The target is a nucleotidyltransferase domain-containing protein from Bacteria, and the binder is a nanobody, with both chains numbered straight along the sequences shown.

Target sequence: MEAEDPAELIEKIRQCCSREQAILAAYIFGSGAAGRMRATSDVDVAVWVAPEHEDDFPFLAFAADLDRECRRTVDLVLLNRAGELLKYQVRRHGRLIFERDPRRRRQFEVSSRKRFEDFLYLHKRYMRKVL
Starting nanobody: QVQLQESGGGLVQAGGSLRLSCAASGGTSSLGTMGWFRQAPGKEREFVAASLRRLESIYYADSVRGRFTISRDNAKNTVYLEMNSLKPEDTAVYYCAASEKDSYRGYRLYAYDFWGQGTQVTVSS

The two are predicted to dock like this:
Amino acid sequence: MEAEDPAELIEKIRQCCSREQAILAAYIFGSGAAGRMRATSDVDVAVWVAPEHEDDFPFLAFAADLDRECRRTVDLVLLNRAGELLKYQVRRHGRLIFERDPRRRRQFEVSSRKRFEDFLYLHKRYMRKVL
Amino acid sequence: QVQLQESGGGLVQAGGSLRLSCAASGGTSSLGTMGWFRQAPGKEREFVAASLRRLESIYYADSVRGRFTISRDNAKNTVYLEMNSLKPEDTAVYYCAASEKDSYRGYRLYAYDFWGQGTQVTVSS
């Protein structure tokens, strides 16, 4: 198995993202974000697409492009459809590797952080009431 | 050991609808990701749809988005696939799959620990 230089891998992912106009931002997370890349390590990529293209983004085709270009399995997440916990994990532990629209990306991140805080608040109150 | 039982397959005219169900029994009291795959004769098994338990994320194959709807009843450990606007190219054996823990990799075959025996869906023109 080939050990991949993280910078080389990130550049391949960026190139794939740049060819898809709908992608506004991309992150790596998991072991790749922590710099613990190994030949057998999972590579996790999260993409955020323009909301107007969410329903027609070719998710599986793009996932196949990533696998081909990176010459390894690349696990893809469509961040638009991810739950609040996964979005939090990507914000907290991921690295931004591609962005096409910094303003929209920042707005997305702020909005997601606020929704996660609401999610935690509601769940804490609910747990107290039922316990 | 977890067992998955599909039902609801059959023969239907193009443009018609079917509802598949898959109930999990045995082994564990709760499952993570549950999903549907299909395999037409001579082709590889392909992803159709998946639903995570905790993250409420839902994934669809591009070819079925807008026509199929996955849903689940976590109390019954059951997943459903509502298939509308069926086309002859939807003809396949449909397999239910489940994992013990949630996986955002639910569009991958290797994400699943348990598989059903499959149910035939045939769409005639």

Every structure and every outcome in this talk was computed by a model; nothing was measured at the bench.

The first variant carried Y104L/Y107D, both in CDR3. It was flagged for a possible large loss of affinity, and the template stayed as it was. In the template, Tyr104 packed against the target's Phe29, Asp44, Val77 and Leu86 and hydrogen-bonded to Asp44. Tyr107 lay on Phe59, Leu60 and Leu76, and its side chain bonded to the backbone of Leu76. The model could not place either replacement reliably. Asp107 would have put a negative charge on a greasy patch, a likely part of the trouble.

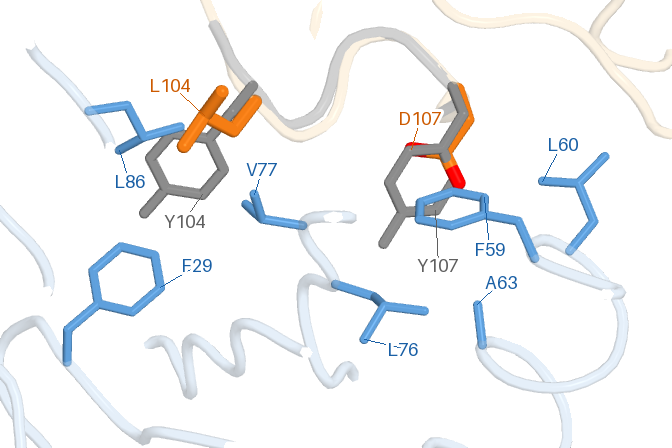
Y104L/Y107D laid onto the earlier design's pose, with the old side chains gray, the new ones orange and target residues including Phe29, Phe59, Leu60, Leu76 and Val77 in blue. Here and below, any dashes link polar atoms that lie close in one sampled model; the text goes by what most predictions agree on, which may be fewer bonds.

Next came Y59A/Y104L/R108Q. The predicted effect on the binder's hold was much looser, so the template did not move. Tyr59, in CDR2, had packed on the target's Phe59. Arg108, in CDR3, had formed salt bridges with Asp67 and Asp75 and reached the backbone of Val74. No trustworthy pose came back for the new residues. Gln108 is neutral, so it could not have kept those salt bridges, though three edits at once leave the blame shared.

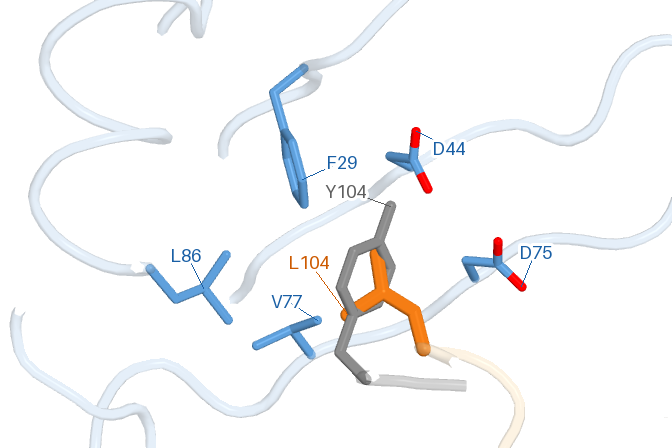
Y104L near target residues Phe29, Asp44, Asp75, Val77 and Leu86.

The third variant was L55S/R105Y. With both in place, the binder plausibly bound the target far worse, and the template was kept. Leu55, in CDR2, had packed on the target's Leu85. Arg105, in CDR3, had made salt bridges with Asp42, Asp44 and Asp75. The variant's contacts could not be modelled with confidence. Tyrosine carries no positive charge to offer three aspartates, which probably hurt, but the loss of Leu55 may have contributed.

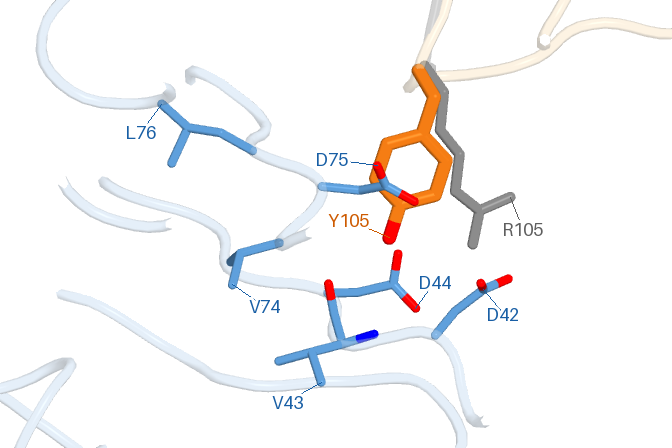
R105Y laid onto the earlier design's pose, near target residues Asp42, Asp44, Val74, Asp75 and Leu76.

Then S57A/Y104L was tried. The variant's predicted affinity for the target increased, and it became the new template. Ser57, in CDR2, had hydrogen-bonded to the backbone of Arg81 and Gly83; Ala57 packed on Ala82 instead. Leu104 kept Phe29 and Val77 but gave up Asp44 and Leu86. Around them, Ile58 gained a backbone-to-backbone bond with Arg81, Tyr60 packed on Arg81, and the binder's Arg65 turned from an uncomfortable nearness to Arg81 toward the backbone of Asp55. Arg105 lost its bridge to Asp44 and Tyr110 its bond to Asp75. Easing the repulsion between two arginines may have helped pay for those losses.

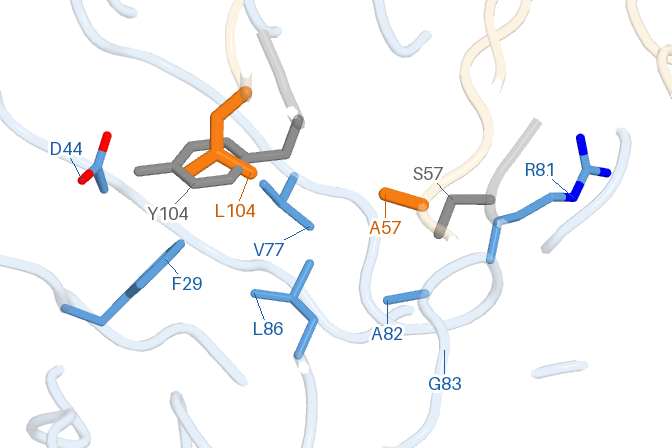
S57A/Y104L near target residues Phe29, Asp44, Val77, Arg81, Ala82 and Gly83.

On that template, the next variant carried L104F/Y107L. The pair was, by prediction, a heavy loss for binding, and was dropped. Leu104 had been sitting on Phe29 and Val77. Tyr107 now packed on Phe59, Leu60, Ala63 and Leu76, with side-chain bonds to the backbone of Val74 and Leu76. Neither new side chain could be placed dependably. Leucine is greasy enough for that patch but has no hydroxyl, so it could not have kept the bonds.

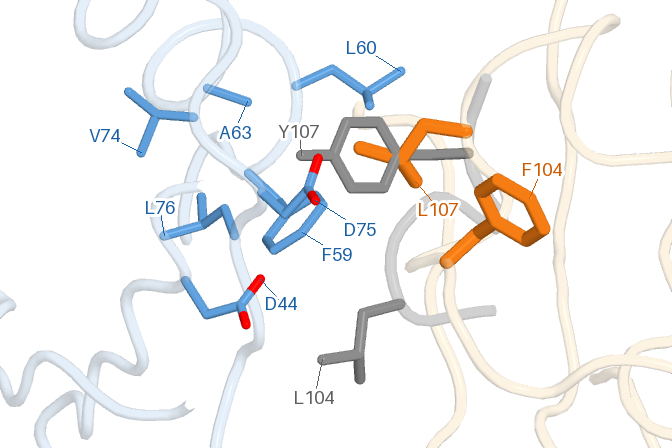
L104F/Y107L laid onto the earlier design's pose, near target residues Phe59, Leu60, Ala63, Val74 and Leu76.

I58R/L104M followed. Given these edits, the variant was expected to fall far short of the template, which stood. Ile58, in CDR2, had touched the target through its backbone, bonded to that of Arg81. No dependable pose emerged. Arg58 would have brought a positive charge near the target's own Arg81, a plausible source of repulsion; what L104M added cannot be separated.

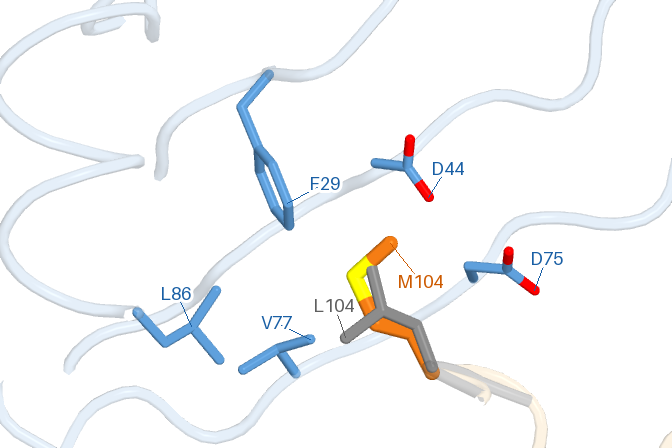
L104M near target residues Phe29, Asp44, Asp75, Val77 and Leu86.

Next, A57P/Y59F/Y107R. This one was flagged for a possible large affinity loss, and the template was retained. Ala57 had packed on Ala82, Tyr59 on Phe59, and Tyr107 on its greasy patch. The model lost confidence in all three positions. Arg107 would have set a charge against Phe59, Leu60, Ala63 and Leu76, a likely handicap, though the other two edits may share the cost.

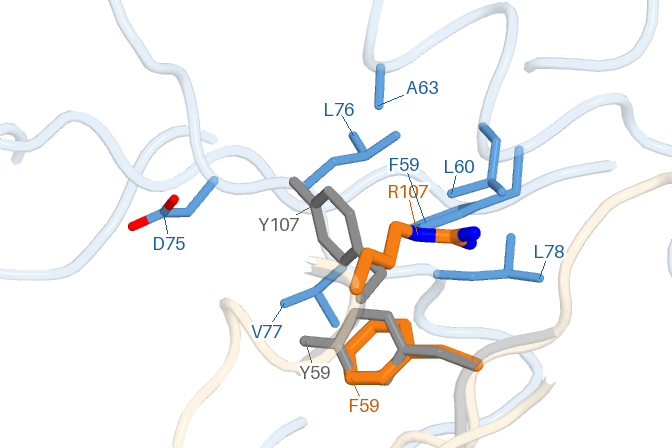
Y59F/Y107R laid onto the earlier design's pose, near target residues Phe59, Leu60, Ala63, Leu76 and Val77.

Y59A/L104M came after that. The binder's predicted hold on the target became much looser, and the template stayed put. Tyr59 had packed on the target's Phe59, and Leu104 on Phe29 and Val77. Neither replacement gave contacts that could be trusted. Alanine has no ring to lay against Phe59, which may explain part of the drop.

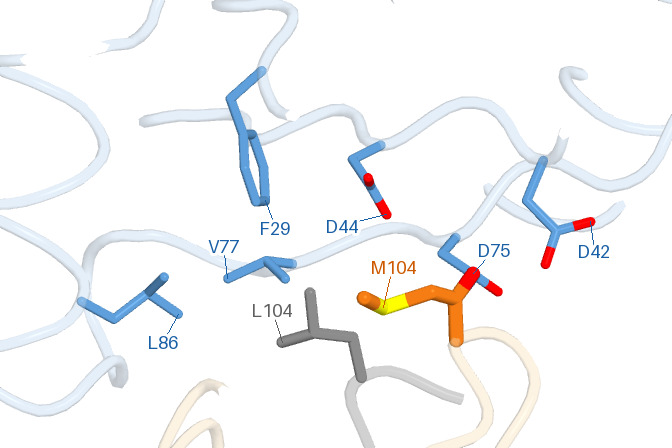
L104M near target residues Phe29, Asp42, Asp44, Val77 and Leu86.

The next variant was I58T/Y110S. With it, the binder plausibly bound the target better, and both edits were carried forward. Thr58 kept the backbone-to-backbone bond with Arg81. Tyr110, in CDR3, had only brushed Thr73, and Ser110 held nothing steadily. Elsewhere, Leu104 picked up Leu86 and Arg108 packed on Thr73, while Tyr60 let go of Arg81 and Arg65 of Phe57. Little contact was at stake at the edited positions, so the swaps were probably cheap; the gain itself is not clearly explained.

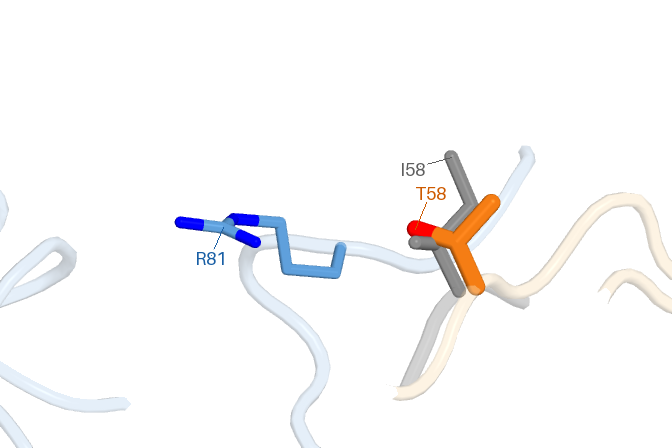
I58T near target residue Arg81.

Then S29G/E56Q was tested. The variant's predicted affinity decreased, and the template was unchanged. Ser29, in CDR1, had no steady contact with the target, and neither did Gly29. Glu56, in CDR2, had skimmed Arg81, Ala82 and Gly83; Gln56 gained a backbone-to-backbone bond with Gly83. The contacts, then, do not account for the decline.

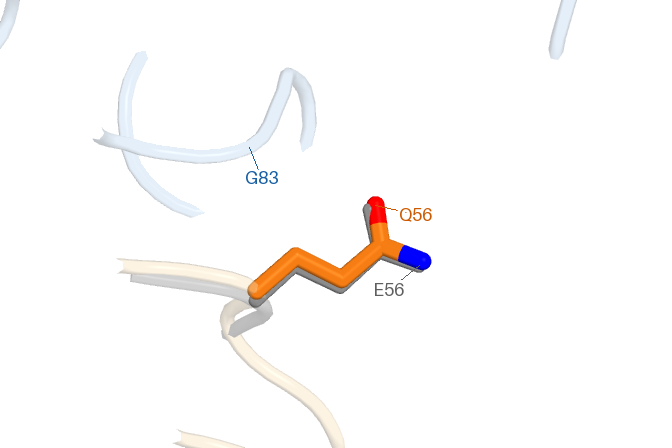
E56Q near target residue Gly83.

E56K/Y107M was next. It was, by prediction, a severe loss for binding, and went no further. Lys56 and Met107 both lacked a reliable modelled position. Lysine would have replaced a negative charge with a positive one close to the target's Arg81, while methionine could not have kept Tyr107's hydroxyl bonds. Either could have been the problem.

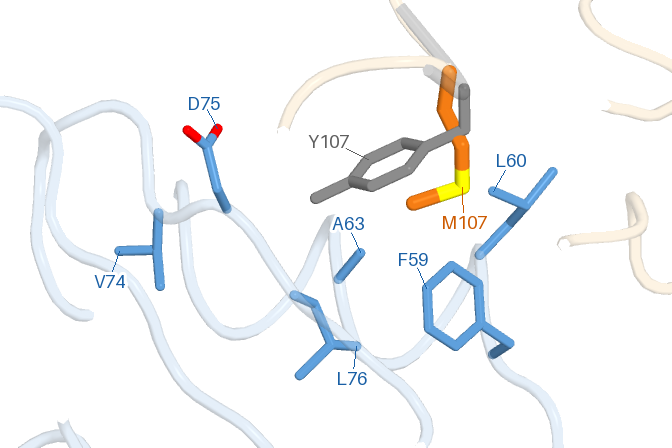
Y107M laid onto the earlier design's pose, near target residues Phe59, Leu60, Ala63, Val74 and Leu76.

The following variant carried R54M/E56L. It was expected to fall far short of the template, which remained in place. Arg54, in CDR2, had packed on Leu85; Met54 moved over to Tyr126. Leu56 still only grazed Arg81 and Gly83. Thr58 lost its backbone bond with Arg81, which may have loosened this edge.

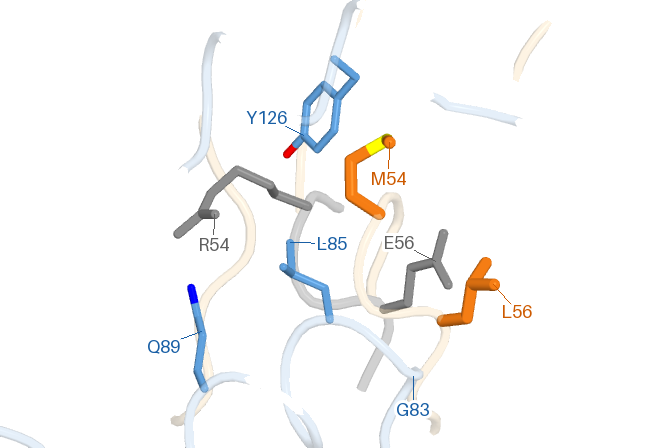
R54M/E56L near target residues Gly83, Leu85, Gln89 and Tyr126.

Y59W/Y107L came next. It drew a flag for a possible large affinity loss, and the template held. By this stage Tyr59 was only skimming Leu76 and Val77, while Tyr107 kept its full set of contacts. No confident placement was found for Trp59 or Leu107. Again, leucine could not have supplied Tyr107's hydroxyl bonds, and tryptophan's extra bulk may not have fitted.

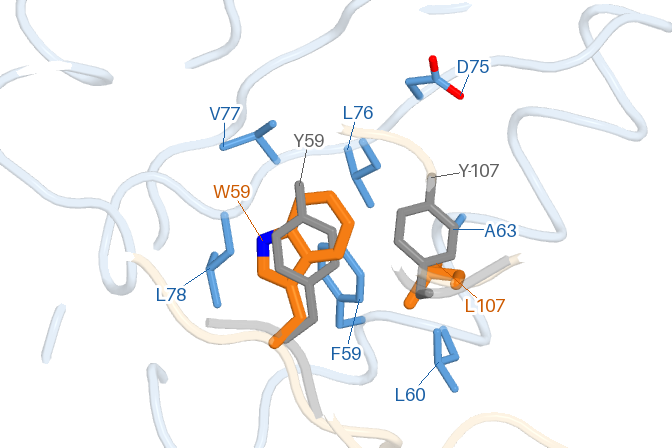
Y59W/Y107L laid onto the earlier design's pose, near target residues Phe59, Leu60, Ala63, Leu76 and Val77.

S29G/R54I/E56Q was the next combination. Its predicted hold on the target was looser, and the template was kept. Ile54 left Leu85 for Tyr126 and Val130. Gln56 skimmed Arg81, Ala82, Gly83 and Phe119, and Gly29 again touched nothing steadily. S29G/E56Q had also declined without R54I, so the isoleucine need not be the cause.

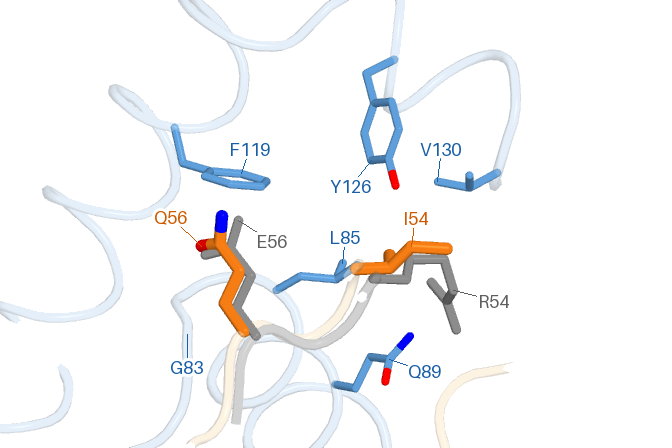
R54I/E56Q near target residues Gly83, Leu85, Phe119, Tyr126 and Val130.

Then E56Q/K101R/G106A was tried. With these edits, the binder plausibly bound the target better, and the variant became the template. Gln56 grazed the same three residues as Glu56. Positions 101 and 106, both in CDR3, had no steady target contact before or after. Tyr59 gained packing on Val77, and Leu104 exchanged Leu86 for Asp44. Those shifts are small, and they leave the gain largely unexplained.

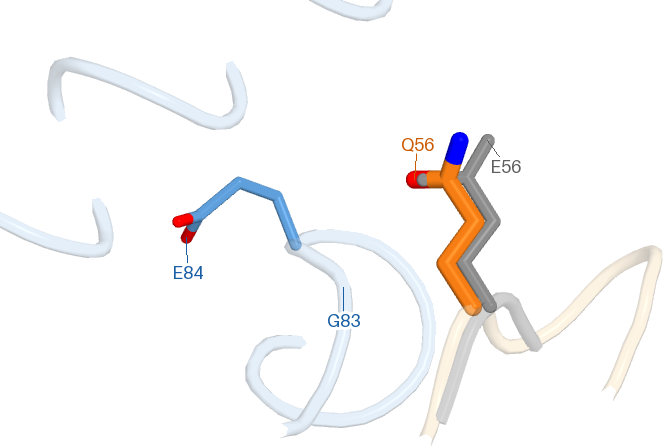
E56Q near target residues Gly83 and Glu84.

That last variant was the overall best, predicted to bind far better than the starting nanobody.

Final nanobody: QVQLQESGGGLVQAGGSLRLSCAASGGTSSLGTMGWFRQAPGKEREFVAASLRRLQATYYADSVRGRFTISRDNAKNTVYLEMNSLKPEDTAVYYCAASERDSLRAYRLSAYDFWGQGTQVTVSS

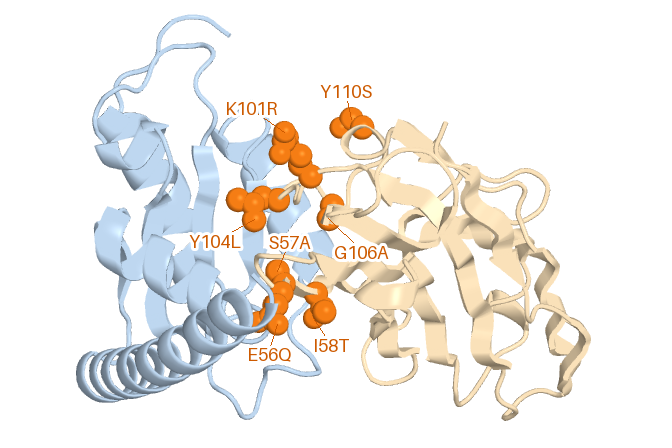
The whole final complex, with the target pale blue, the binder pale orange and the side chains that differ from the start shown as orange spheres.

So what does this target want? The predictions favor a tyrosine at 107, with a ring for Phe59, Leu60, Ala63 and Leu76 and a hydroxyl for the backbone beside them. Asp, Leu, Arg and Met all failed there, though always in company. They favor arginines at 105 and 108, facing Asp42, Asp67 and Asp75; the single neutral swap tried at each fell within a losing combination. At 104, leucine sits in the best design, while Phe and Met appeared only in losing variants. Tyr59 looks worth keeping, since Ala, Phe and Trp all came with losses, and so does Leu55, on thinner evidence.

Near the target's Arg81, small or neutral residues fared best: Ala57, Thr58 and Gln56. Avoid adding positive charge there, and be wary of proline at 57. Arg54 is best left on Leu85. S29G is suspect, because E56Q lost beside it twice and gained without it, but no variant tested S29G alone.